Student: An acidic aspartate juts from a helix of the target, an acyl carrier protein from Nocardiaceae. How does the starting nanobody meet it?

Target: MATQFTLEDLRRILREGSGDSAGLDGDFAEIEFETLGYESLALLETTSRIKREFGVTLDDDAVVAATTPQQLVDLVNTALLADAQAP

Starting nanobody: EVQLVESGGGLVQPGGSLRLSCAASGRVTDNFVYGWFRQAPGKGRELVASISGSSGITYYPDSVEGRFTISRDNAKRMVYLQMNSLRAEDTAVYYCAALDLSYDDPDSLYWGQGTQVTVSS

The predicted pose of the binder on its target:
Amino acid sequence: MATQFTLEDLRRILREGSGDSAGLDGDFAEIEFETLGYESLALLETTSRIKREFGVTLDDDAVVAATTPQQLVDLVNTALLADAQAP
Amino acid sequence: EVQLVESGGGLVQPGGSLRLSCAASGRVTDNFVYGWFRQAPGKGRELVASISGSSGITYYPDSVEGRFTISRDNAKRMVYLQMNSLRAEDTAVYYCAALDLSYDDPDSLYWGQGTQVTVSS
């Protein structure tokens, strides 16, 4: 089963954990988390939820380096690729 | 339709290096995650490196310990795996894979046919 992590998944998780932000309503992929109003602690909580919901292992240093939503989505998907299997 | 073709495999002595190449063709966009997998005889297929096509973020499992480096050239539609300090346990068929992030279904995952890497003295 090929599971993907999407910007919509991230939008949902951010809203559930840190509350709604007007910046999340549009194309937020390239807006830095700091600009969106999300601090490091909120991002650690967000990644903890991602790890639990999607069953991924994420290196904390890599998570800190993902400063935009698109970078975090990319990181999660690079880790999820480990679960992909060829028929 | 996307096609992946690996090259660069071969026989190398322990401690040696190889660079694998993966040429992607067809309906390729920057919205892919590329990965290199390997499969040793009698074992399952395991990821050894992955890279996002859009941001260039990489992922490596602990088993390669900084010995392998994935990179890409989006203009040439190429993905590379630089393998250094090779060991006998790295002997496997290496596969290039691509996941199209534009879709969420099994048909968005593409595989190459593999290239053999043999590390032996």

Tutor: Numbering each chain sequentially, that is target Asp74, hydrogen bonded to binder Ser52, Ser54 and Ser55 in CDR2. Binder Val33, Ser50 and Tyr59 surround target Thr78, framework Phe37 and Leu47 cover target Leu81, and CDR3 reaches target Gln4. All structures and outcomes here are model predictions, so experiments might show something different.

Student: Tell me what the binder substitution Leu99→Arg does to affinity.

Tutor: It raises predicted affinity greatly, giving a new running best. In CDR3, leucine only grazes target Gln4 and Leu81. Arginine rests against Leu81 and hydrogen bonds to the backbone of target Thr3. Its reach probably helps, outweighing hydrogen bonds lost at binder Ser54 and Asp100.

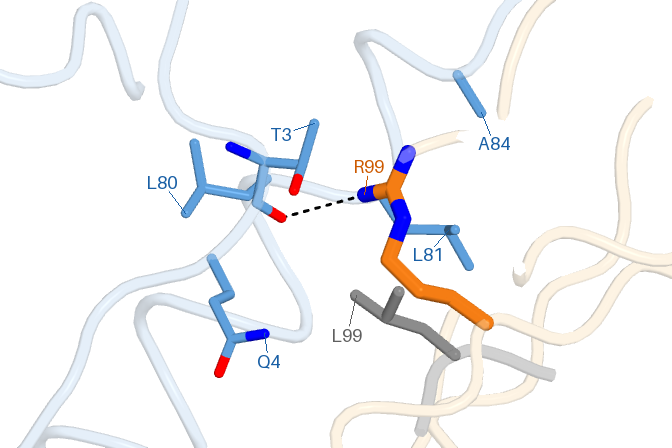
Leu99→Arg near target Thr3, Gln4 and Leu81, with the old side chain gray, the new one orange and target residues blue. Only one of the repeated predictions is pictured each time, with dashes for its possible hydrogen bonds; the text follows the consensus of the predictions, so the two can differ.

Student: Should Val33→Ile + Tyr59→Gln + Asp104→His be considered a gain-of-binding variant?

Tutor: No, it loses much predicted binding. Ile33 in CDR1 keeps valine's partners, and His104 in CDR3 remains peripheral. Gln59 hydrogen bonds to target Leu75 and Thr78, but gives up tyrosine's packing on Thr78 and its bond to the target Thr57 backbone. The ring may matter, though it isn't tested alone.

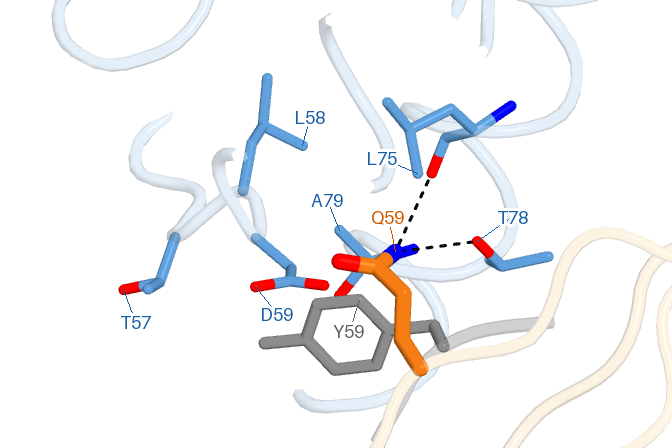
Tyr59→Gln beside target Thr57, Leu75, Thr78 and Ala79.

Student: True or false: Ser52→Ala + Ile57→Val + Asp105→Ser strengthens binding.

Tutor: True, predicted binding improves, and this becomes the running best. Ala52 lies against target Asp74, as serine does just before the change. Binder Val57 keeps target Leu75 and trades Gln71 for Asp74, while position 105 has no lasting contact either way. Compact side chains may let CDR2 settle against the helix, but the credit can't be divided.

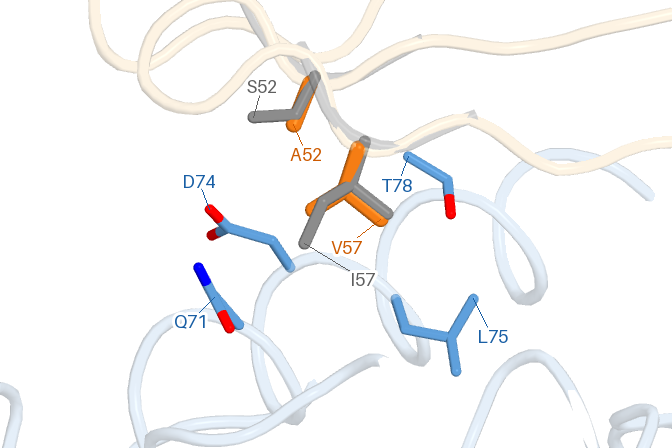
Ile57→Val and Ser52→Ala near target Gln71, Asp74 and Leu75.

Student: Does Val33→Thr + Tyr34→Ile + Arg99→Ser reduce affinity?

Tutor: Yes, predicted affinity drops sharply, and no reliable complex emerges. Binder Tyr34 only brushes the target, but Val33 covers target Asn77, Thr78 and Leu81, and Arg99 reaches Thr3. Making the valine polar while shortening the arginine plausibly undermines that patch.

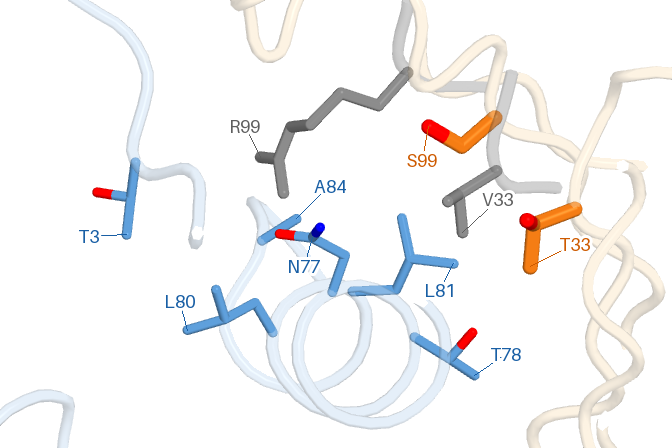
Val33→Thr and Arg99→Ser with target Thr3, Asn77, Thr78 and Leu81.

Student: Where does Val33→Ile + Ser54→Arg + Arg99→Leu + Asp104→Asn stand relative to the running best?

Tutor: Behind it in predicted binding. Arg54 forms a salt bridge with target Glu30, but the binder shifts. Ile33 slips off target Thr78 and Leu81, and Leu99 and Asn104 both lack their predecessors' bonds to target Thr3. Undoing the earlier arginine gain is a likely contributor.

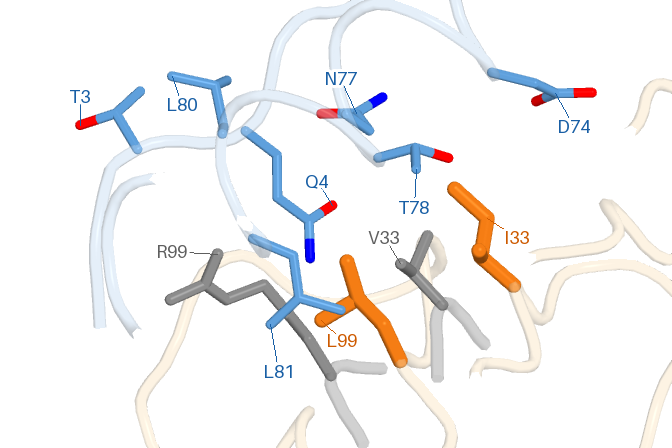
Val33→Ile and Arg99→Leu among target Thr3, Asp74, Asn77 and Leu81.

Student: Tell me what Ala52→Val does to affinity.

Tutor: It lowers predicted affinity greatly. Valine still touches target Asp74, but binder Val33 loses target Asn77 and Leu81. The space seems too tight for a branched side chain, which may prop the neighboring loop off the helix.

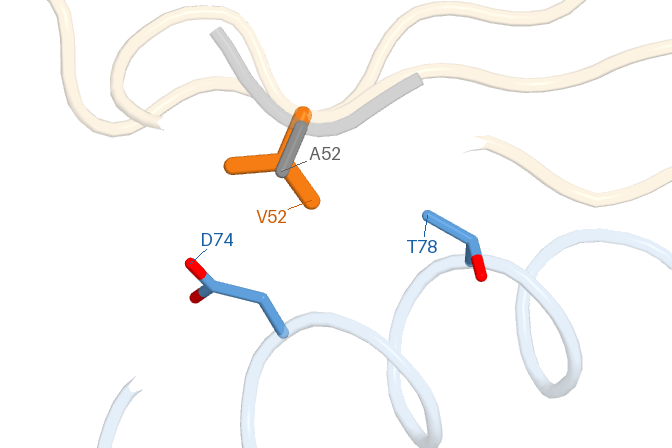
Ala52→Val beside target Asp74 and Thr78.

Student: Is Asp104→Asn a gain-of-binding variant?

Tutor: No, it is predicted to be neutral. Aspartate's hydrogen bond to target Thr3 gives way to a glancing contact with Gln4, so that bond and the negative charge both appear dispensable.

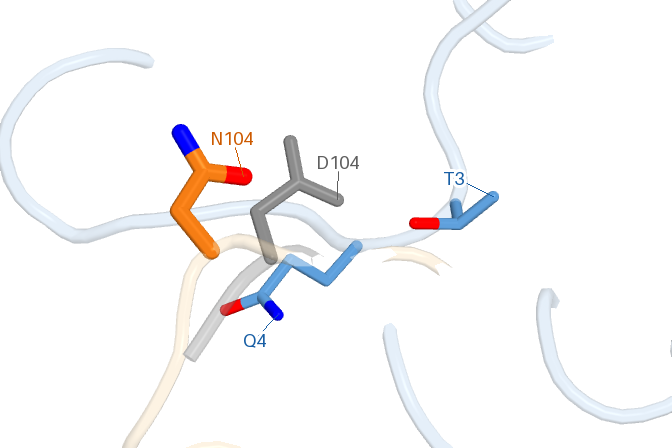
Asp104→Asn near target Thr3 and Gln4.

Student: True or false: Ser50→Ile + Ser55→Gly + Asp104→Tyr + Leu109→Phe strengthens binding.

Tutor: False; predicted binding gets far weaker, with no trustworthy placement. The substitutions remove the hydroxyls that bond to target Thr78 and Asp74, and put rings where the binder meets target Thr3 and Ala84. Lost bonds or crowding could be responsible.

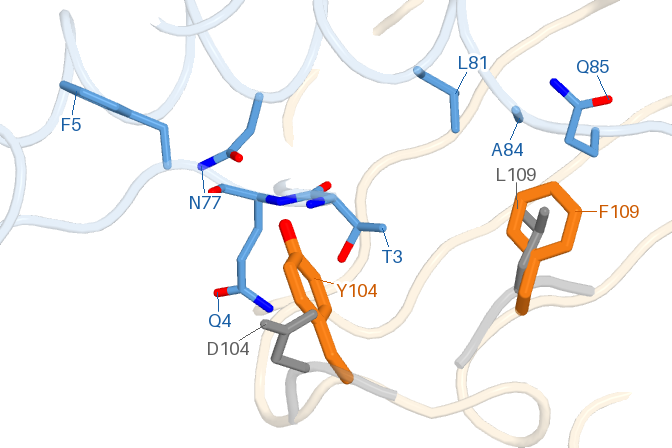
Asp104→Tyr and Leu109→Phe, laid onto the earlier design's pose, near target Thr3, Gln4 and Ala84.

Student: Does Ser50→Val + Ile51→Val + Leu101→Gly + Tyr103→Phe reduce affinity?

Tutor: Yes, heavily in the prediction, which finds no dependable arrangement. Valine cannot replace Ser50's bond to the target Thr78 backbone, and glycine lacks the side chain Leu101 lays against target Gln4 and Asn77. These seem likelier causes than changing Ile51, which hardly meets the target, or Tyr103, which bonds through its backbone.

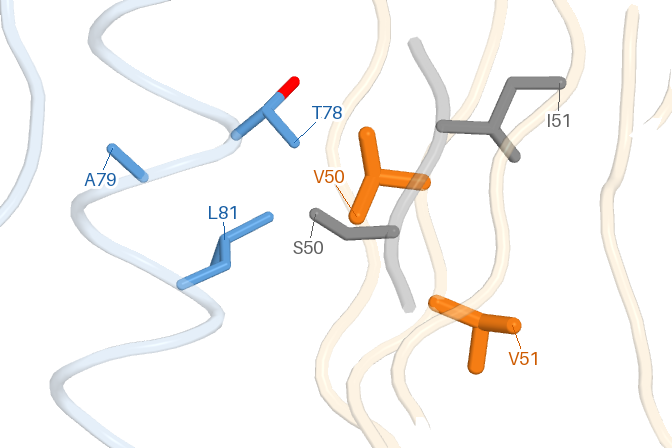
Ser50→Val and Ile51→Val near target Thr78, Ala79 and Leu81.

Student: Where does Tyr103→Met stand against the running best?

Tutor: Level with it in predicted binding. Methionine keeps the backbone hydrogen bond to target Gln4, which suggests the ring is unnecessary. Binder Asp104 loses its bond to target Thr3, again without evident cost.

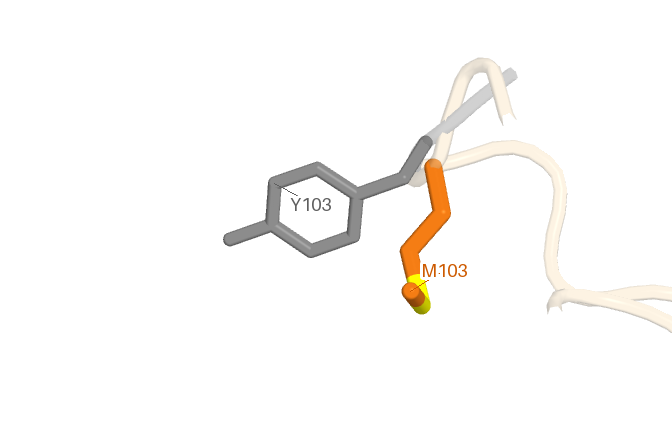
Tyr103→Met, with no target residue close enough to be drawn.

Student: Tell me how Ala52→Thr affects affinity.

Tutor: It lowers predicted affinity. Threonine touches target Asp74 just as alanine does, so the contacts alone don't explain the loss. It is branched like valine, though, which fits a shortage of room.

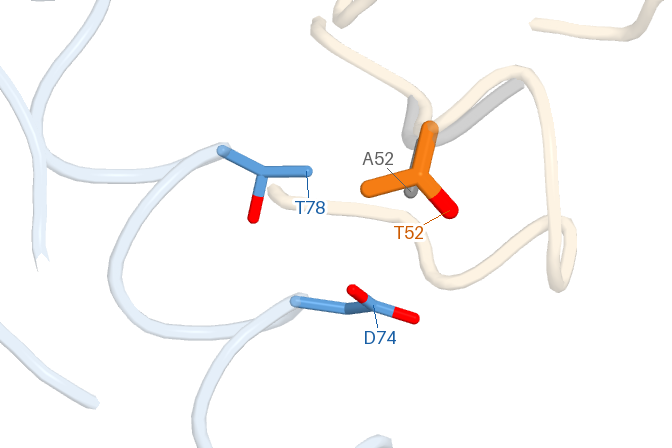
Ala52→Thr beside target Asp74 and Thr78.

Student: Should Gly35→Leu + Ile51→Phe + Asp104→Glu + Leu109→Ala count as a gain-of-binding variant?

Tutor: No, predicted binding falls steeply, leaving no credible docking. Gly35 and Ile51 only skim target Leu81 and Thr78, so enlarging them may crowd the interface or the nanobody's core. Leu109 also loses most of the side chain that meets target Ala84, and position 104 lengthens near Thr3. No single cause is separable.

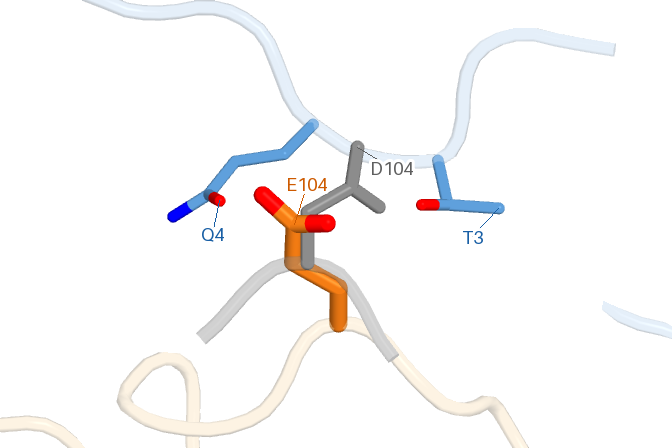
Asp104→Glu near target Thr3 and Gln4.

Student: True or false: Val33→Ile + Ala52→Ser + Ser55→Thr + Asp104→Asn strengthens binding.

Tutor: False; predicted binding gets weaker. Ser52 adds a hydrogen bond to target Asp74, Thr55 keeps one and adds packing, Ile33 retains valine's partners, and Asn104 loses touch with the target. The contacts don't account for the decline, and an extra hydrogen bond evidently guarantees nothing.

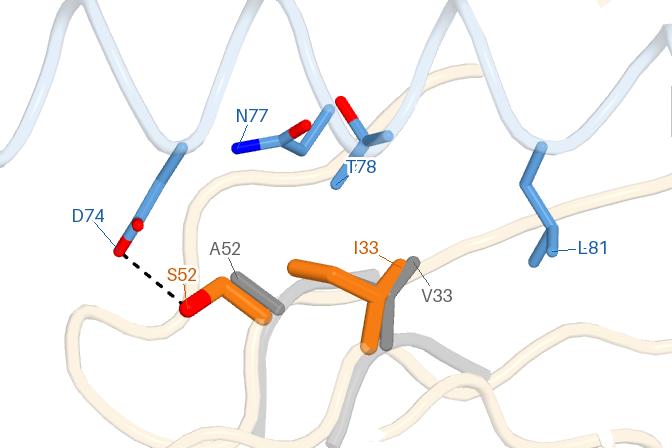
Val33→Ile and Ala52→Ser near target Asp74, Asn77, Thr78 and Leu81.

Student: Does Arg99→His reduce affinity?

Tutor: No, predicted affinity stays about the same. Histidine leans on target Thr3, without arginine's hydrogen bond or Leu81 contact. Since leucine fares much worse here, what counts may be a sizable polar side chain that reaches Thr3.

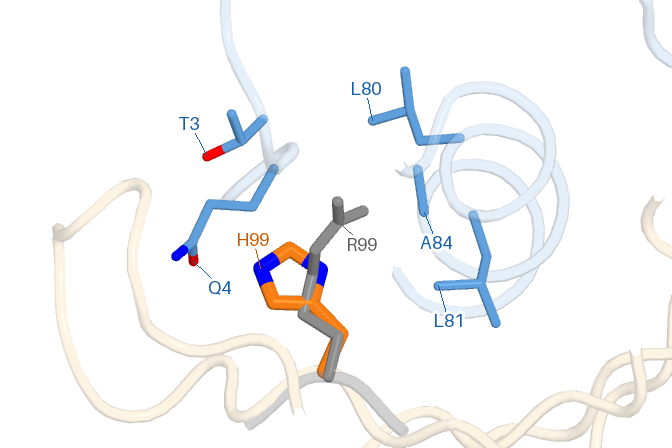
Arg99→His near target Thr3, Gln4 and Leu81.

Student: Where does Ser50→Thr + Val57→Met + Tyr59→Val stand relative to the running best?

Tutor: Far behind in predicted binding. Met57 reaches new partners, including target Ala65 and Ala66, but Thr50 lacks serine's bond to the target Thr78 backbone, and Val59 is too short to cover Thr78 and Ala79. Binder Leu47 and Arg99 also leave target Leu81. Contacts at the rim apparently cannot make up for a loosened center.

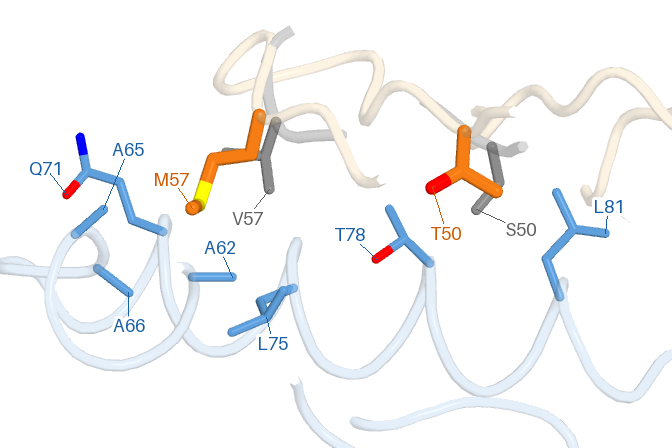
Val57→Met and Ser50→Thr with target Ala65, Ala66, Leu75 and Thr78.

Student: Tell me what Val33→Ile + Val57→Asp + Tyr103→Phe + Asp104→Ser does to affinity.

Tutor: It lowers predicted affinity greatly, and the binder finds no convincing position. Binder Val57 sits against target Asp74 and Leu75, so aspartate there would face a like charge and a hydrophobic side chain. That is a plausible cause, though the other substitutions may contribute.

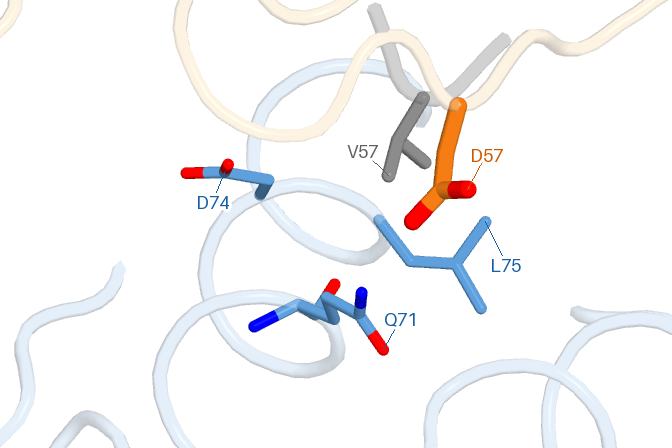
Val57→Asp, laid onto the earlier design's pose, near target Gln71, Asp74 and Leu75.

Student: Is Ser55→Arg a gain-of-binding variant?

Tutor: No, predicted binding is essentially unchanged. Arginine replaces serine's hydrogen bond to target Asp74 with a salt bridge and lies along target Gln70. The cost of ordering and desolvating a long charged side chain may cancel the benefit.

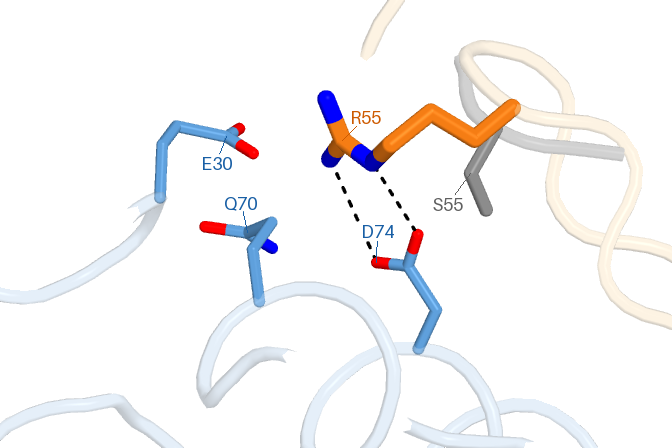
Ser55→Arg near target Glu30, Gln70 and Asp74.

Student: True or false: Ser55→Thr + Asp104→Asn + Pro106→Glu + Ser108→Gly strengthens binding.

Tutor: True, predicted binding improves, making this the running best. Thr55 bonds to target Asp74 through both side chain and backbone, and packs against Gln70 and Gln71. Asn104 switches from target Thr3 to Gln4. Glu106 only brushes the target and Gly108 has no stable contact, though both might reshape CDR3. Thr55 and Asn104 also appear in an earlier, weaker variant, so the gain belongs to the combination.

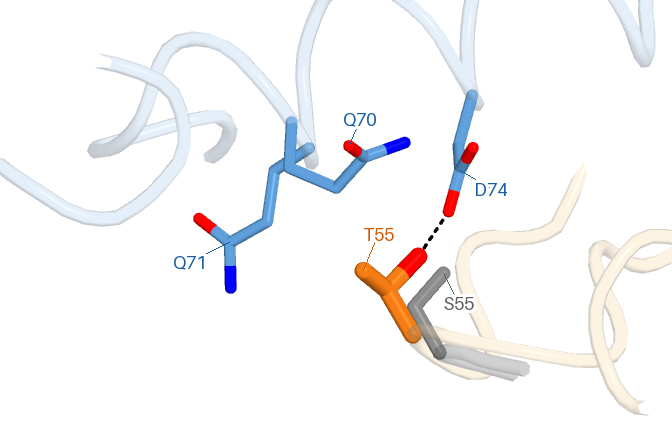
Ser55→Thr beside target Gln70, Gln71 and Asp74.

Student: Does Arg99→Val + Tyr103→Asn + Asn104→Glu reduce affinity?

Tutor: Yes, predicted affinity falls a long way, without a well-defined complex. All three positions hydrogen bond to target Thr3 or Gln4 in the running best. Short, nonpolar valine at 99 is a reasonable suspect, given how leucine fares, but it isn't isolated.

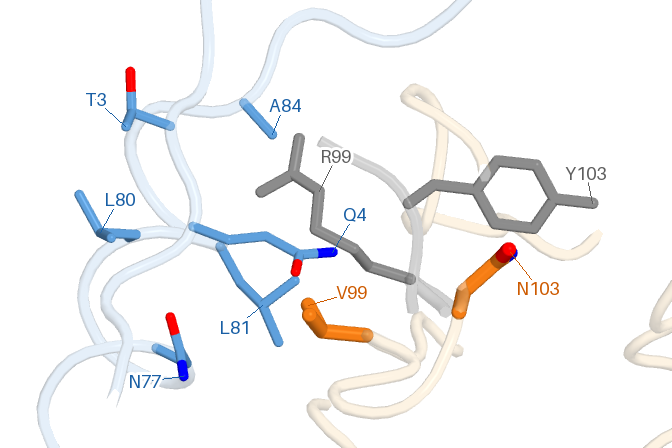
Arg99→Val and Tyr103→Asn near target Thr3, Gln4 and Leu81.

Student: Which design is best overall?

Tutor: The one carrying Ser52→Ala + Ser55→Thr + Ile57→Val + Leu99→Arg + Asp104→Asn + Asp105→Ser + Pro106→Glu + Ser108→Gly. It is predicted to bind far better than the start, with a confidently modelled interface.

Final nanobody: EVQLVESGGGLVQPGGSLRLSCAASGRVTDNFVYGWFRQAPGKGRELVASIAGSTGVTYYPDSVEGRFTISRDNAKRMVYLQMNSLRAEDTAVYYCAARDLSYNSEDGLYWGQGTQVTVSS

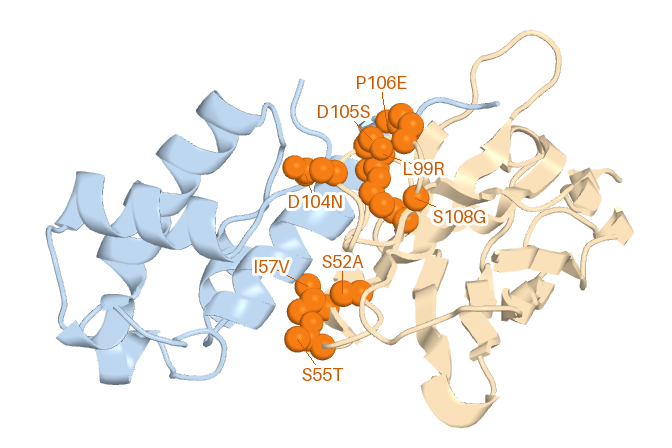
The final complex, with the target pale blue, the binder pale orange and side chains that differ from the start as orange spheres.

Student: What does this target want from a binder?

Tutor: The predictions favor a close fit along the target helix from Asp74 to Leu81. Around Asp74, they favor alanine at binder position 52, a hydrogen bond donor such as threonine at 55, and a compact hydrophobic residue at 57. Around Thr78 and Leu81, the best design keeps Val33, Ser50 and Tyr59, backed by hydrophobic Phe37 and Leu47, while Leu109 and Trp111 hold the target's tail.

Toward target Thr3, the predictions favor arginine or histidine at binder position 99, while 103 and 104 tolerate some change. They argue most directly against branching at 52 and leucine at 99. On the weaker evidence of combined substitutions, they also disfavor replacing Val33, Ser50 or Tyr59, or placing a negative charge at 57.